Target, an OsmC family protein (residues unprefixed): MVRIQTEYQGDLHCTSVHTPSQTELATDAPVDNQGRGESFSPTDLIATSLGTCMLTTMGIVARTLDVDLIGATATVEKEMSSTPPRKVSRLTVSIRVPRTTSPENQRRLENAAHTCPVKKSIHPDIETPIEFVWG

Starting antibody Fv (heavy chain H:, light chain L:, each numbered sequentially): VH: QVQLVQSGAEVKKPGSSVKVSCKASGYTSTEVYASWVRQAPGQGLEYLGYILVFWDVPNYNEKFKGRVTITADKSTSTAYMELSSLRSEDTAVYYCAREPYGTDEVDNEEVWGQGTMVTVSS VL: DVVMTQSPLSLPVTLGQPASISCRSSQSLDTREGITSLNWFQQRPGQSPRRLIYKLSNRDSGVPDRFSGSGSGTDFTLKISRVEAEDVGVYYCMQDSRRHITFGQGTKLEIK

Modelled complex:
């Protein structure tokens, strides 16, 4: 079990502490919702967690395949619902891997991204199209 | 409290193949490394390879290139190691081991099977 | 492959005294993230191996606190602060920070 301690600081600003590591994270409401726009919003963290989870899961499999993923990036574009209720509706992911590998390894690494724990955990109505760019 | 039970001892002729099984009981997660290690009589431990069971991705020690195949059957919680073109120097006790690999889990307990003696003789 | 070299290969120890086993890697096991995947295993006579220490210094479940691991770069040490009769066996270091997992050749611990 991992504990995260979150505190409201006023002005729609929160600070969170990851208890095992003592690492801190700050969030703000978006500017268009009267926030400061100085940090990630709560729903930005959903997008961030998907991108980092996909790369991390690919890293586990890549180590086993002896594939070098250093420098791989994930770009996640978050879209909010256009109709009530307000929620994340789409997370479009583009994964760029600068060092290419065999088609078989590409297929296995792409499957790893599709099966990462965050993708399995977020609401199934959220569309998560993923594009891979090799090389 | 996962337990690993391996198949029984085998006696093989040179040039043949052996397939050793390793069945997990208790916890049945597929998010594991299933590894194979051998120990020749009076010798140290030698790594053969492992499989990421969930993704069905094996990794092999280059020394055994082309002779070892590691597979897993998720439905029976059983891992397999097959070694072909057997030689007398392949005589050893073959162990399986199992370890979780989850990115968010802190329980990193590694469990070993009892070992399977494989004797290769004419 | 990374070669793991243990010293000594045979370690006779008096009950209640400390013991120290050295393991040296042919390449640095340091990572950018500061995590060193150097592990220690114990194999008692007639038994399967069991892990004692993982990721340099973390004791596995049920391992007594008289066992400790340390080191960095290419030099690593397993210490037993006070040897007990149950500690008889062969101890192996193992690295899984590089491409292929490799074991040291083993250190046989015996009671004098």
């Amino acid at each position: 079990m991992v504990r995260i301690q979150t505190e409201y600081q006023g002005d729609l600003h929160c600070t969170s502490v990851h208890t095992p590591s003592q690492t801190e994270l700050a969030t703000d409401a978006p500017v268009d919702n009267q926030g400061r726009g100085e940090s990630f919003s709560p729903t930005d963290l959903i997008a961030t967690s998907l991108g980092t989870c996909m790369l991390t899961t690919m890293g586990i499999v890549a180590r086993t395949l002896d594939v070098d993923l250093i420098g791989a990036t994930a770009t996640v574009e978050k879209e909010m619902s256009s109709t009530p209720p307000r929620k994340v509706s789409r997370l479009t992911v583009s994964i760029r891997v600068p060092r290419t590998t065999s088609p078989e390894n590409q297929r296995r690494l792409e499957n790893a991204a599709h099966t990462c724990p965050v993708k399995k955990s977020i609401h199934p109505d959220i569309e998560t199209p993923i594009e891979f760019v090799w090389g | 409290q996962v337990q690993l039970v391996q198949s029984g001892a085998e006696v093989k002729k040179p040039g043949s193949s052996v397939k050793v099984s390793c069945k997990a009981s208790g916890y049945t997660s597929t998010e594991v490394y299933a590894s194979w290690v051998r120990q020749a009589p009076g010798q140290g431990l030698e790594y053969l390879g492992y499989i990421l069971v969930f993704w069905d991705v094996p990794n092999y020690n280059e020394k055994f290139k082309g002779r070892v195949t590691i597979t897993a059957d998720k439905s029976t919680s059983t891992a397999y190691m097959e070694l072909s073109s057997l030689r007398s120097e392949d005589t050893a006790v073959y162990y399986c081991a199992r370890e979780p690999y989850g990115t968010d889990e802190v329980d990193n307990e590694e469990v070993w099977g009892q070992g399977t003696m494989v004797t290769v003789s004419s | 492959d990374v070669v793991m070299t243990q010293s000594p290969l045979s370690l006779p120890v008096t009950l209640g005294q400390p013991a120290s086993i050295s393991c040296r890697s042919s390449q640095s096991l340091d990572t950018r993230e500061g995590i060193t995947s150097l592990n220690w295993f114990q194999q008692r006579p007639g038994q399967s191996p069991r892990r004692l220490i993982y990721k340099l210094s973390n004791r596995d479940s049920g391992v007594p606190d008289r066992f400790s691991g340390s080191g960095s770069g290419t030099d690593f040490t397993l210490k037993i602060s006070r040897v007990e009769a149950e500690d008889v066996g062969v101890y192996y270091c193992m690295q899984d920070s590089r491409r292929h997992i490799t074991f040291g050749q083993g250190t046989k611990l015996e009671i004098k």

All structures and outcomes here were computed, and none was measured in a laboratory.

## Round 1

The first substitutions were H:G102P, H:T103L and H:V106Y, all in CDR-H3. H:T103 lay against T56, while the other two had no lasting target contact. The predicted change in binding was an increase, and the variant became the parent.

H:P102 rested on I60, H:L103 spanned T56, I60 and P117, and H:Y106 reached V2. Together they probably buried more nonpolar surface, and proline may have stiffened the loop.

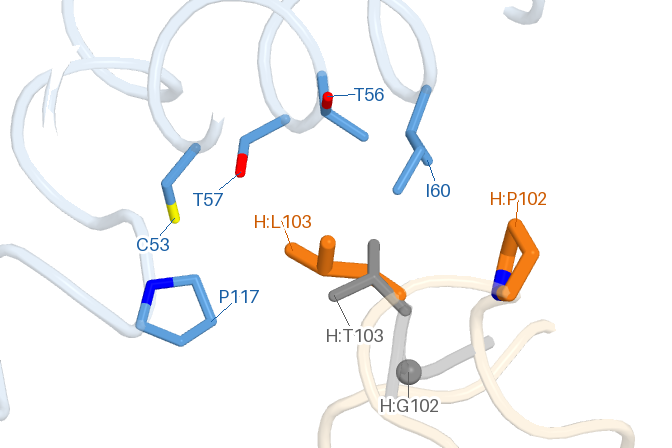
H:T103L and H:G102P are shown with old side chains gray, new ones orange, and target residues, including T56, I60 and P117, blue. The close-ups each come from a single predicted structure, whose polar contacts are dashed; the discussion ignores those that don't recur across predictions.

## Round 2

H:T30D altered a noncontacting CDR-H1 residue, and H:V57I a CDR-H2 residue touching T64 and L65. The prediction suggested that the pair strengthened binding, so both were carried forward.

H:I57 met T64 and R108, H:D30 made no stable contact, and H:L52 lost I60. The longer isoleucine may have fitted better between the target helices, though its effect was not isolated.

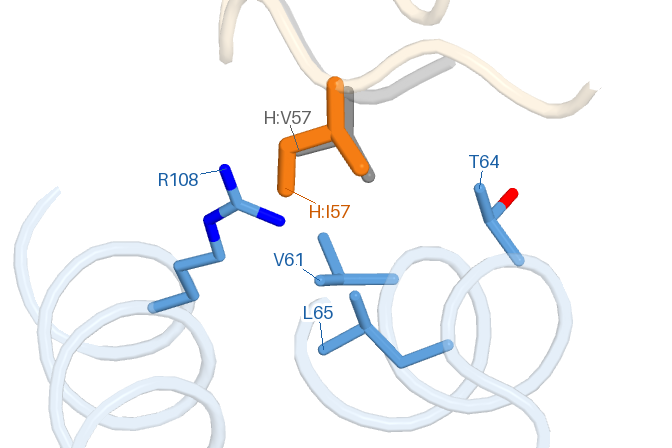
H:V57I is shown with V61, T64, L65 and R108.

## Round 3

Next came H:L103K, H:D107N and L:R99S. H:L103 had covered T56, I60 and P117, L:R99 in CDR-L3 had touched D66, and H:D107 had no target partner. The model estimated that binding was greatly diminished, and the parent stayed.

None of the new residues held a contact, although H:L52 regained I60 and the L:D96 backbone hydrogen-bonded to R63. Lysine probably suited the largely nonpolar patch poorly, and serine offered acidic D66 neither reach nor charge.

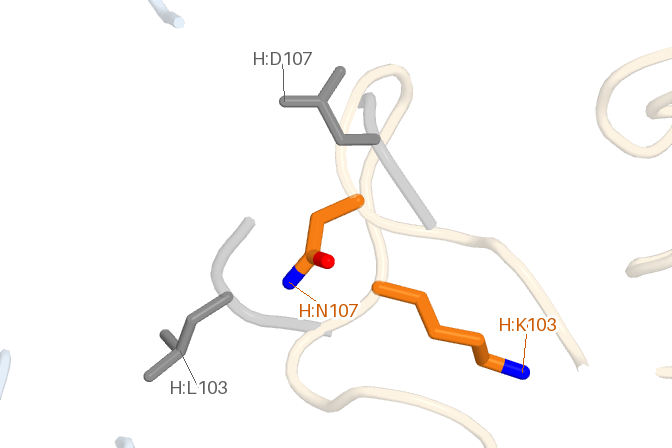
H:L103K and H:D107N are shown with the parent overlaid on the new pose.

## Round 4

H:Y50N replaced a CDR-H2 tyrosine that packed against and hydrogen-bonded to T64, and H:P102K replaced the proline on I60. The modelled hold on the target remained about as it was, and the parent was kept.

Neither new residue engaged the target. The salt bridge from H:E31 to K120, the hydrogen bond from H:N59 to T64 and the contact of H:Y106 with P20 also vanished. The contacts did not explain this tolerance.

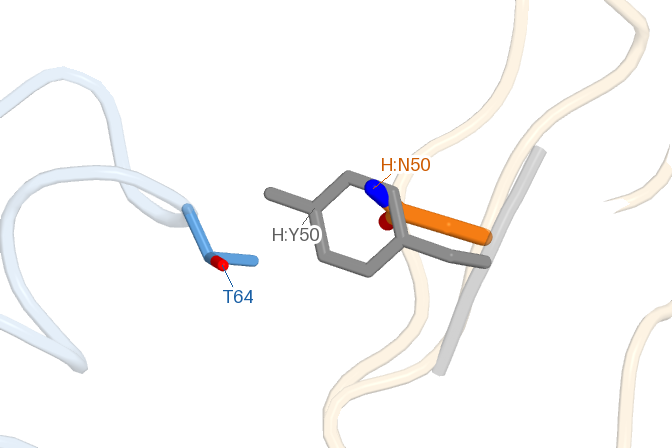
H:Y50N is shown beside T64.

## Round 5

This round combined H:W55Y, H:I57E and H:D107F. H:W55 in CDR-H2 had nestled against T57, V61 and A112 and hydrogen-bonded to T115. H:I57 had touched T64 and R108, while H:D107 was unengaged. For this variant, predicted binding deteriorated sharply, and it was dropped.

The antibody could not be placed reliably. A smaller ring and a new charge beside nonpolar helix surface may have undermined CDR-H2 packing.

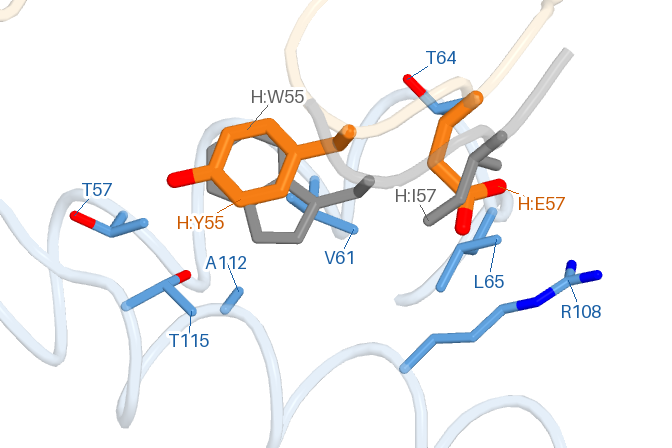
H:W55Y and H:I57E are shown with T57, V61, T64, R108, A112 and T115.

## Round 6

The substitutions were H:Y33W, H:F54Y and H:P102T. H:Y33 had grazed I60, H:F54 had leaned on T115, and H:P102 on I60. The computed verdict was destabilizing for binding, so the parent remained.

H:Y54 kept T115 and added a hydrogen bond to K120, but H:W33 and H:T102 had no firm contact. Since round 4 had tolerated losing the proline, the bulkier aromatics or threonine itself may have been responsible.

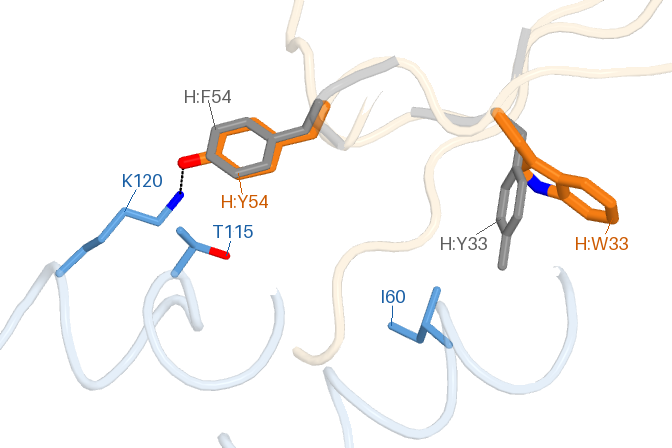
H:F54Y and H:Y33W are shown with I60, T115 and K120.

## Round 7

H:F54L removed the ring lying on T115, and H:D107N changed a residue without a target partner. Predicted binding showed essentially no change, and neither was kept.

Neither new residue made a lasting contact. H:W55 gained I60 and L:R32 gained D68, perhaps offsetting the lost bonds from H:E31 to K120 and H:N59 to T64. The tolerance of H:D107N suggested that the other substitutions had caused the drop in round 3.

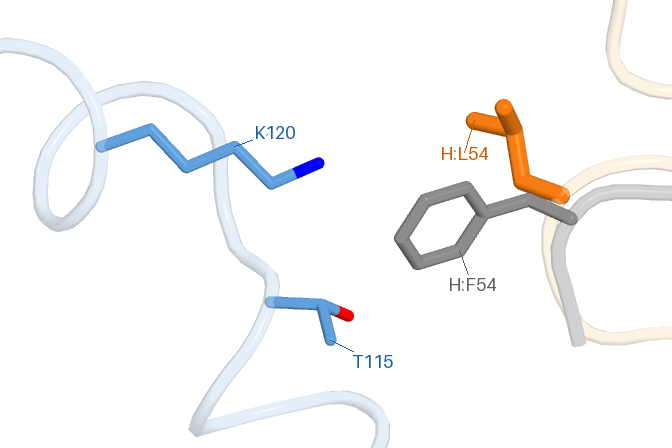
H:F54L is shown with T115 and K120.

## Round 8

H:L52G and H:W55F both lay in CDR-H2. H:L52 had contacted V61 and T64, and H:W55 had engaged T57, V61, A112 and T115. The prediction pointed to much weaker binding, and the pair was discarded.

No dependable arrangement of the complex emerged. Glycine has no side chain, and phenylalanine lacks tryptophan's breadth and hydrogen-bond donor, so the pair plausibly hollowed out the packing around V61.

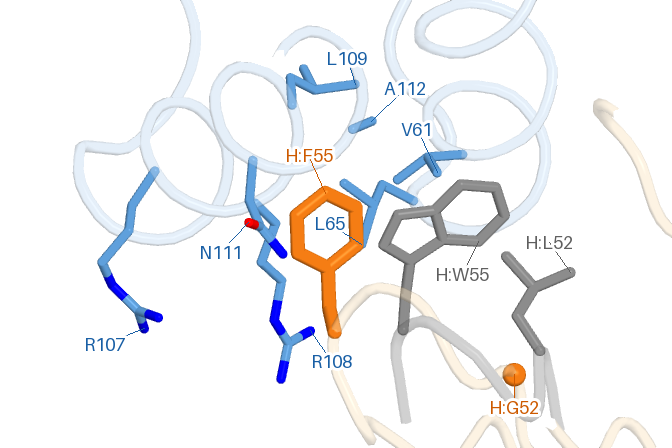
H:W55F and H:L52G are overlaid on the parent's pose, with V61, L65, R108 and A112.

## Round 9

H:P58E replaced a proline that brushed T64, and H:Y106V reverted a tyrosine that in this parent touched V2, H18 and P20. The model estimated a large loss of binding, leaving the parent in place.

The binding geometry was too uncertain to read. Valine probably covered less surface, and losing proline may have loosened CDR-H2, but the two effects could not be separated.

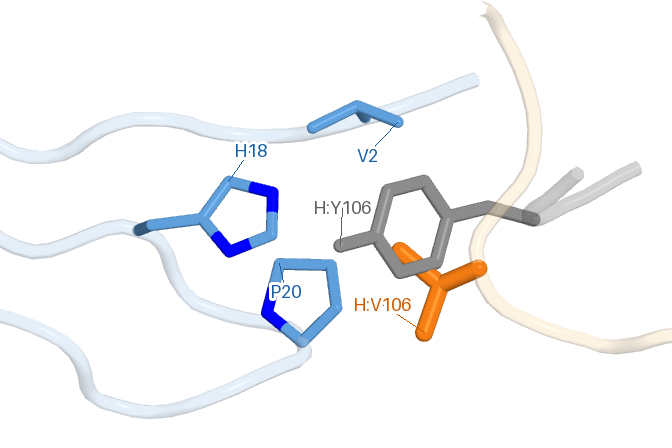
H:Y106V is shown with V2, H18 and P20.

## Round 10

H:Y33L and H:Y106F exchanged two tyrosines, the first skimming I60 and the second lying on V2, H18 and P20. The predicted grip was neither clearly tighter nor looser, and the parent was retained.

H:L33 had no persistent contact, and H:F106 kept only P20. Alongside round 9, this suggested that the ring at H:106 mattered more than its hydroxyl.

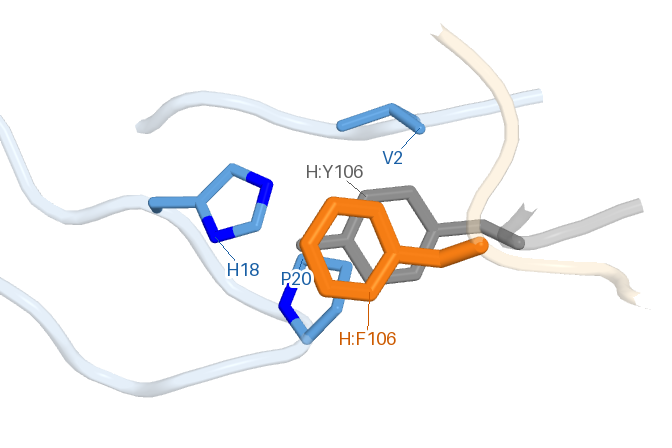
H:Y106F is shown with V2, H18 and P20.

## Round 11

H:L52Q changed the leucine on V61 and T64, and H:N59H the asparagine hydrogen-bonded to the T64 backbone. For this variant, binding was expected to deteriorate, and it was set aside.

H:Q52 touched T64 and hydrogen-bonded to it and to the I60 backbone, but lost V61. H:H59 only grazed T64, and H:Y106 left V2. New hydrogen bonds may not have repaid the lost packing and the cost of stripping water from glutamine.

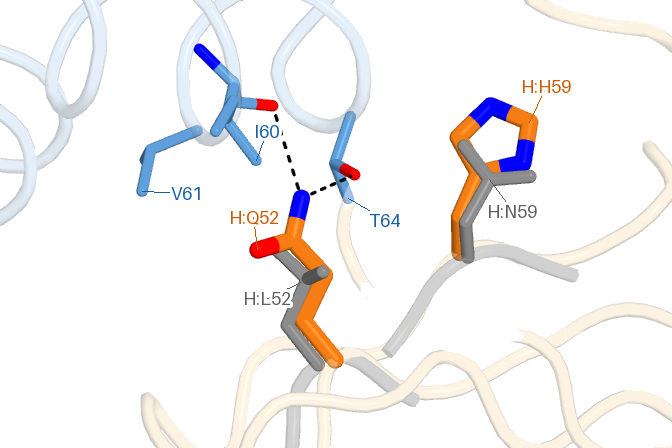
H:L52Q and H:N59H are shown with I60, V61 and T64.

## Round 12

H:N59G, H:D107E and L:R99K were tried together. H:N59 had bonded to the T64 backbone, L:R99 had lain against D66, and H:D107 had no regular contact. The computed verdict was strongly destabilizing, and the parent stood.

Without a trustworthy pose, the cause was unclear. Glycine may have made CDR-H2 too flexible, or lysine may have matched arginine's charge without replacing its broad, flat end.

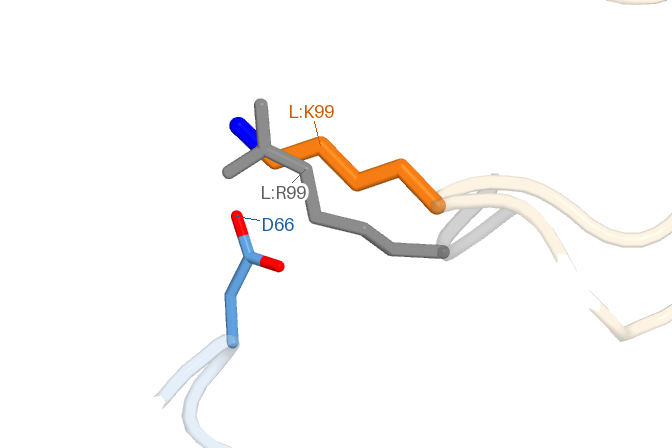
L:R99K is shown beside D66.

## Round 13

H:E105Y in CDR-H3 and L:S37V in CDR-L1 replaced residues with no consistent target contact. The predicted change in binding was an increase, and this variant became the parent.

The new residues also lacked stable contacts, so direct interactions did not explain the gain. An effect on loop shape was one possibility.

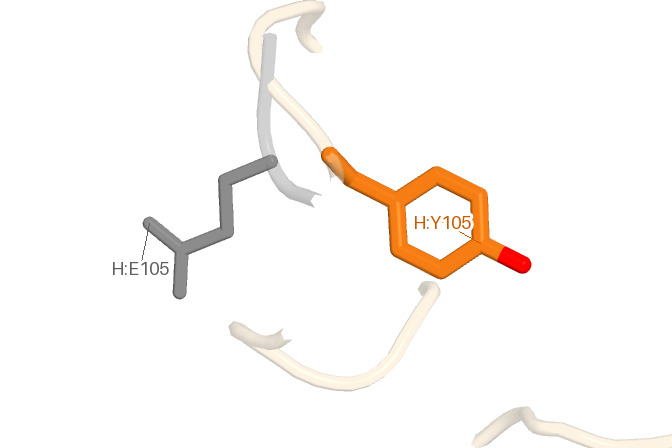
H:E105Y is shown with no target residue near enough to draw.

## Round 14

H:Y50F removed the hydroxyl bonded to T64, and H:I57L reshaped a side chain that now touched only R108. The prediction suggested weakened binding, and neither was adopted.

H:F50 still lay on T64 without the hydrogen bond, while H:L57 reached T64, L65 and R108. Round 4 had lost that bond without evident cost, so the contacts offered no clear explanation.

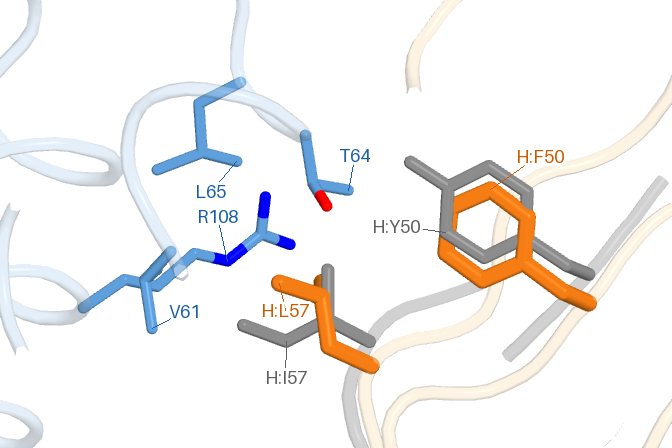
H:I57L and H:Y50F are shown with V61, T64, L65 and R108.

## Round 15

H:W55H, H:I57E and H:N59T all altered CDR-H2. H:W55 had engaged T57, V61, A112 and T115, H:I57 had touched R108, and H:N59 had only brushed T64. The model estimated greatly diminished binding, and the parent was kept.

The complex could not be modelled with confidence. As in round 5, a smaller ring combined with glutamate probably removed too much nonpolar packing.

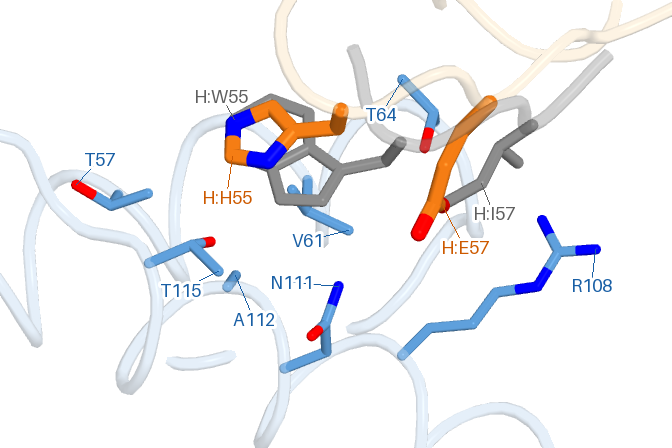
H:W55H and H:I57E are shown with T57, V61, R108, A112 and T115.

## The resulting design

The best design carried H:T30D, H:V57I, H:G102P, H:T103L, H:E105Y, H:V106Y and L:S37V, from rounds 1, 2 and 13. It was predicted to bind far better than the start, with moderate confidence in its interface.

Final sequence: VH: QVQLVQSGAEVKKPGSSVKVSCKASGYTSDEVYASWVRQAPGQGLEYLGYILVFWDIPNYNEKFKGRVTITADKSTSTAYMELSSLRSEDTAVYYCAREPYPLDYYDNEEVWGQGTMVTVSS VL: DVVMTQSPLSLPVTLGQPASISCRSSQSLDTREGITVLNWFQQRPGQSPRRLIYKLSNRDSGVPDRFSGSGSGTDFTLKISRVEAEDVGVYYCMQDSRRHITFGQGTKLEIK

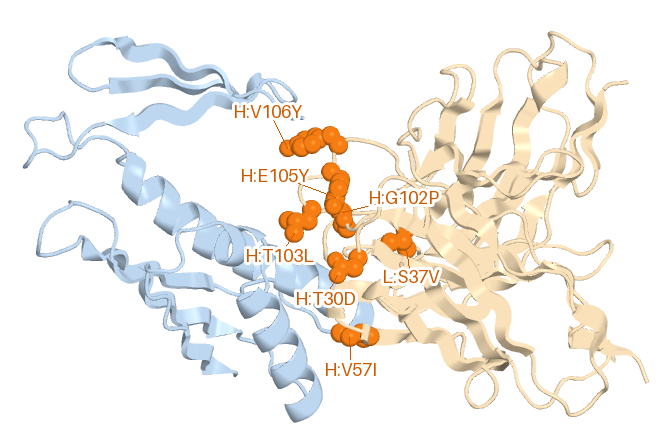
The final complex is shown with the target pale blue, the binder pale orange and the substituted side chains as orange spheres.

The predictions favored nonpolar coverage of the target's helices: tryptophan at H:55 against T57, V61, A112 and T115, leucine at H:52 on V61 and T64, and isoleucine at H:57 beside R108. In CDR-H3, they favored leucine at H:103, joining H:Y101 and H:P102 around I60, and an aromatic ring at H:106. Salt bridges completed the modelled interface, linking L:R99 to D66, L:R32 to D68, L:E33 to R63 and, more dispensably, H:E31 to K120.

H:33, H:50, H:54 and H:102 tolerated some replacements. Although substitutions always came in groups, the predictions argued against smaller rings at H:55, glycine or glutamine at H:52, charge at H:57 or H:103, and replacing H:P58, H:N59 or L:R99.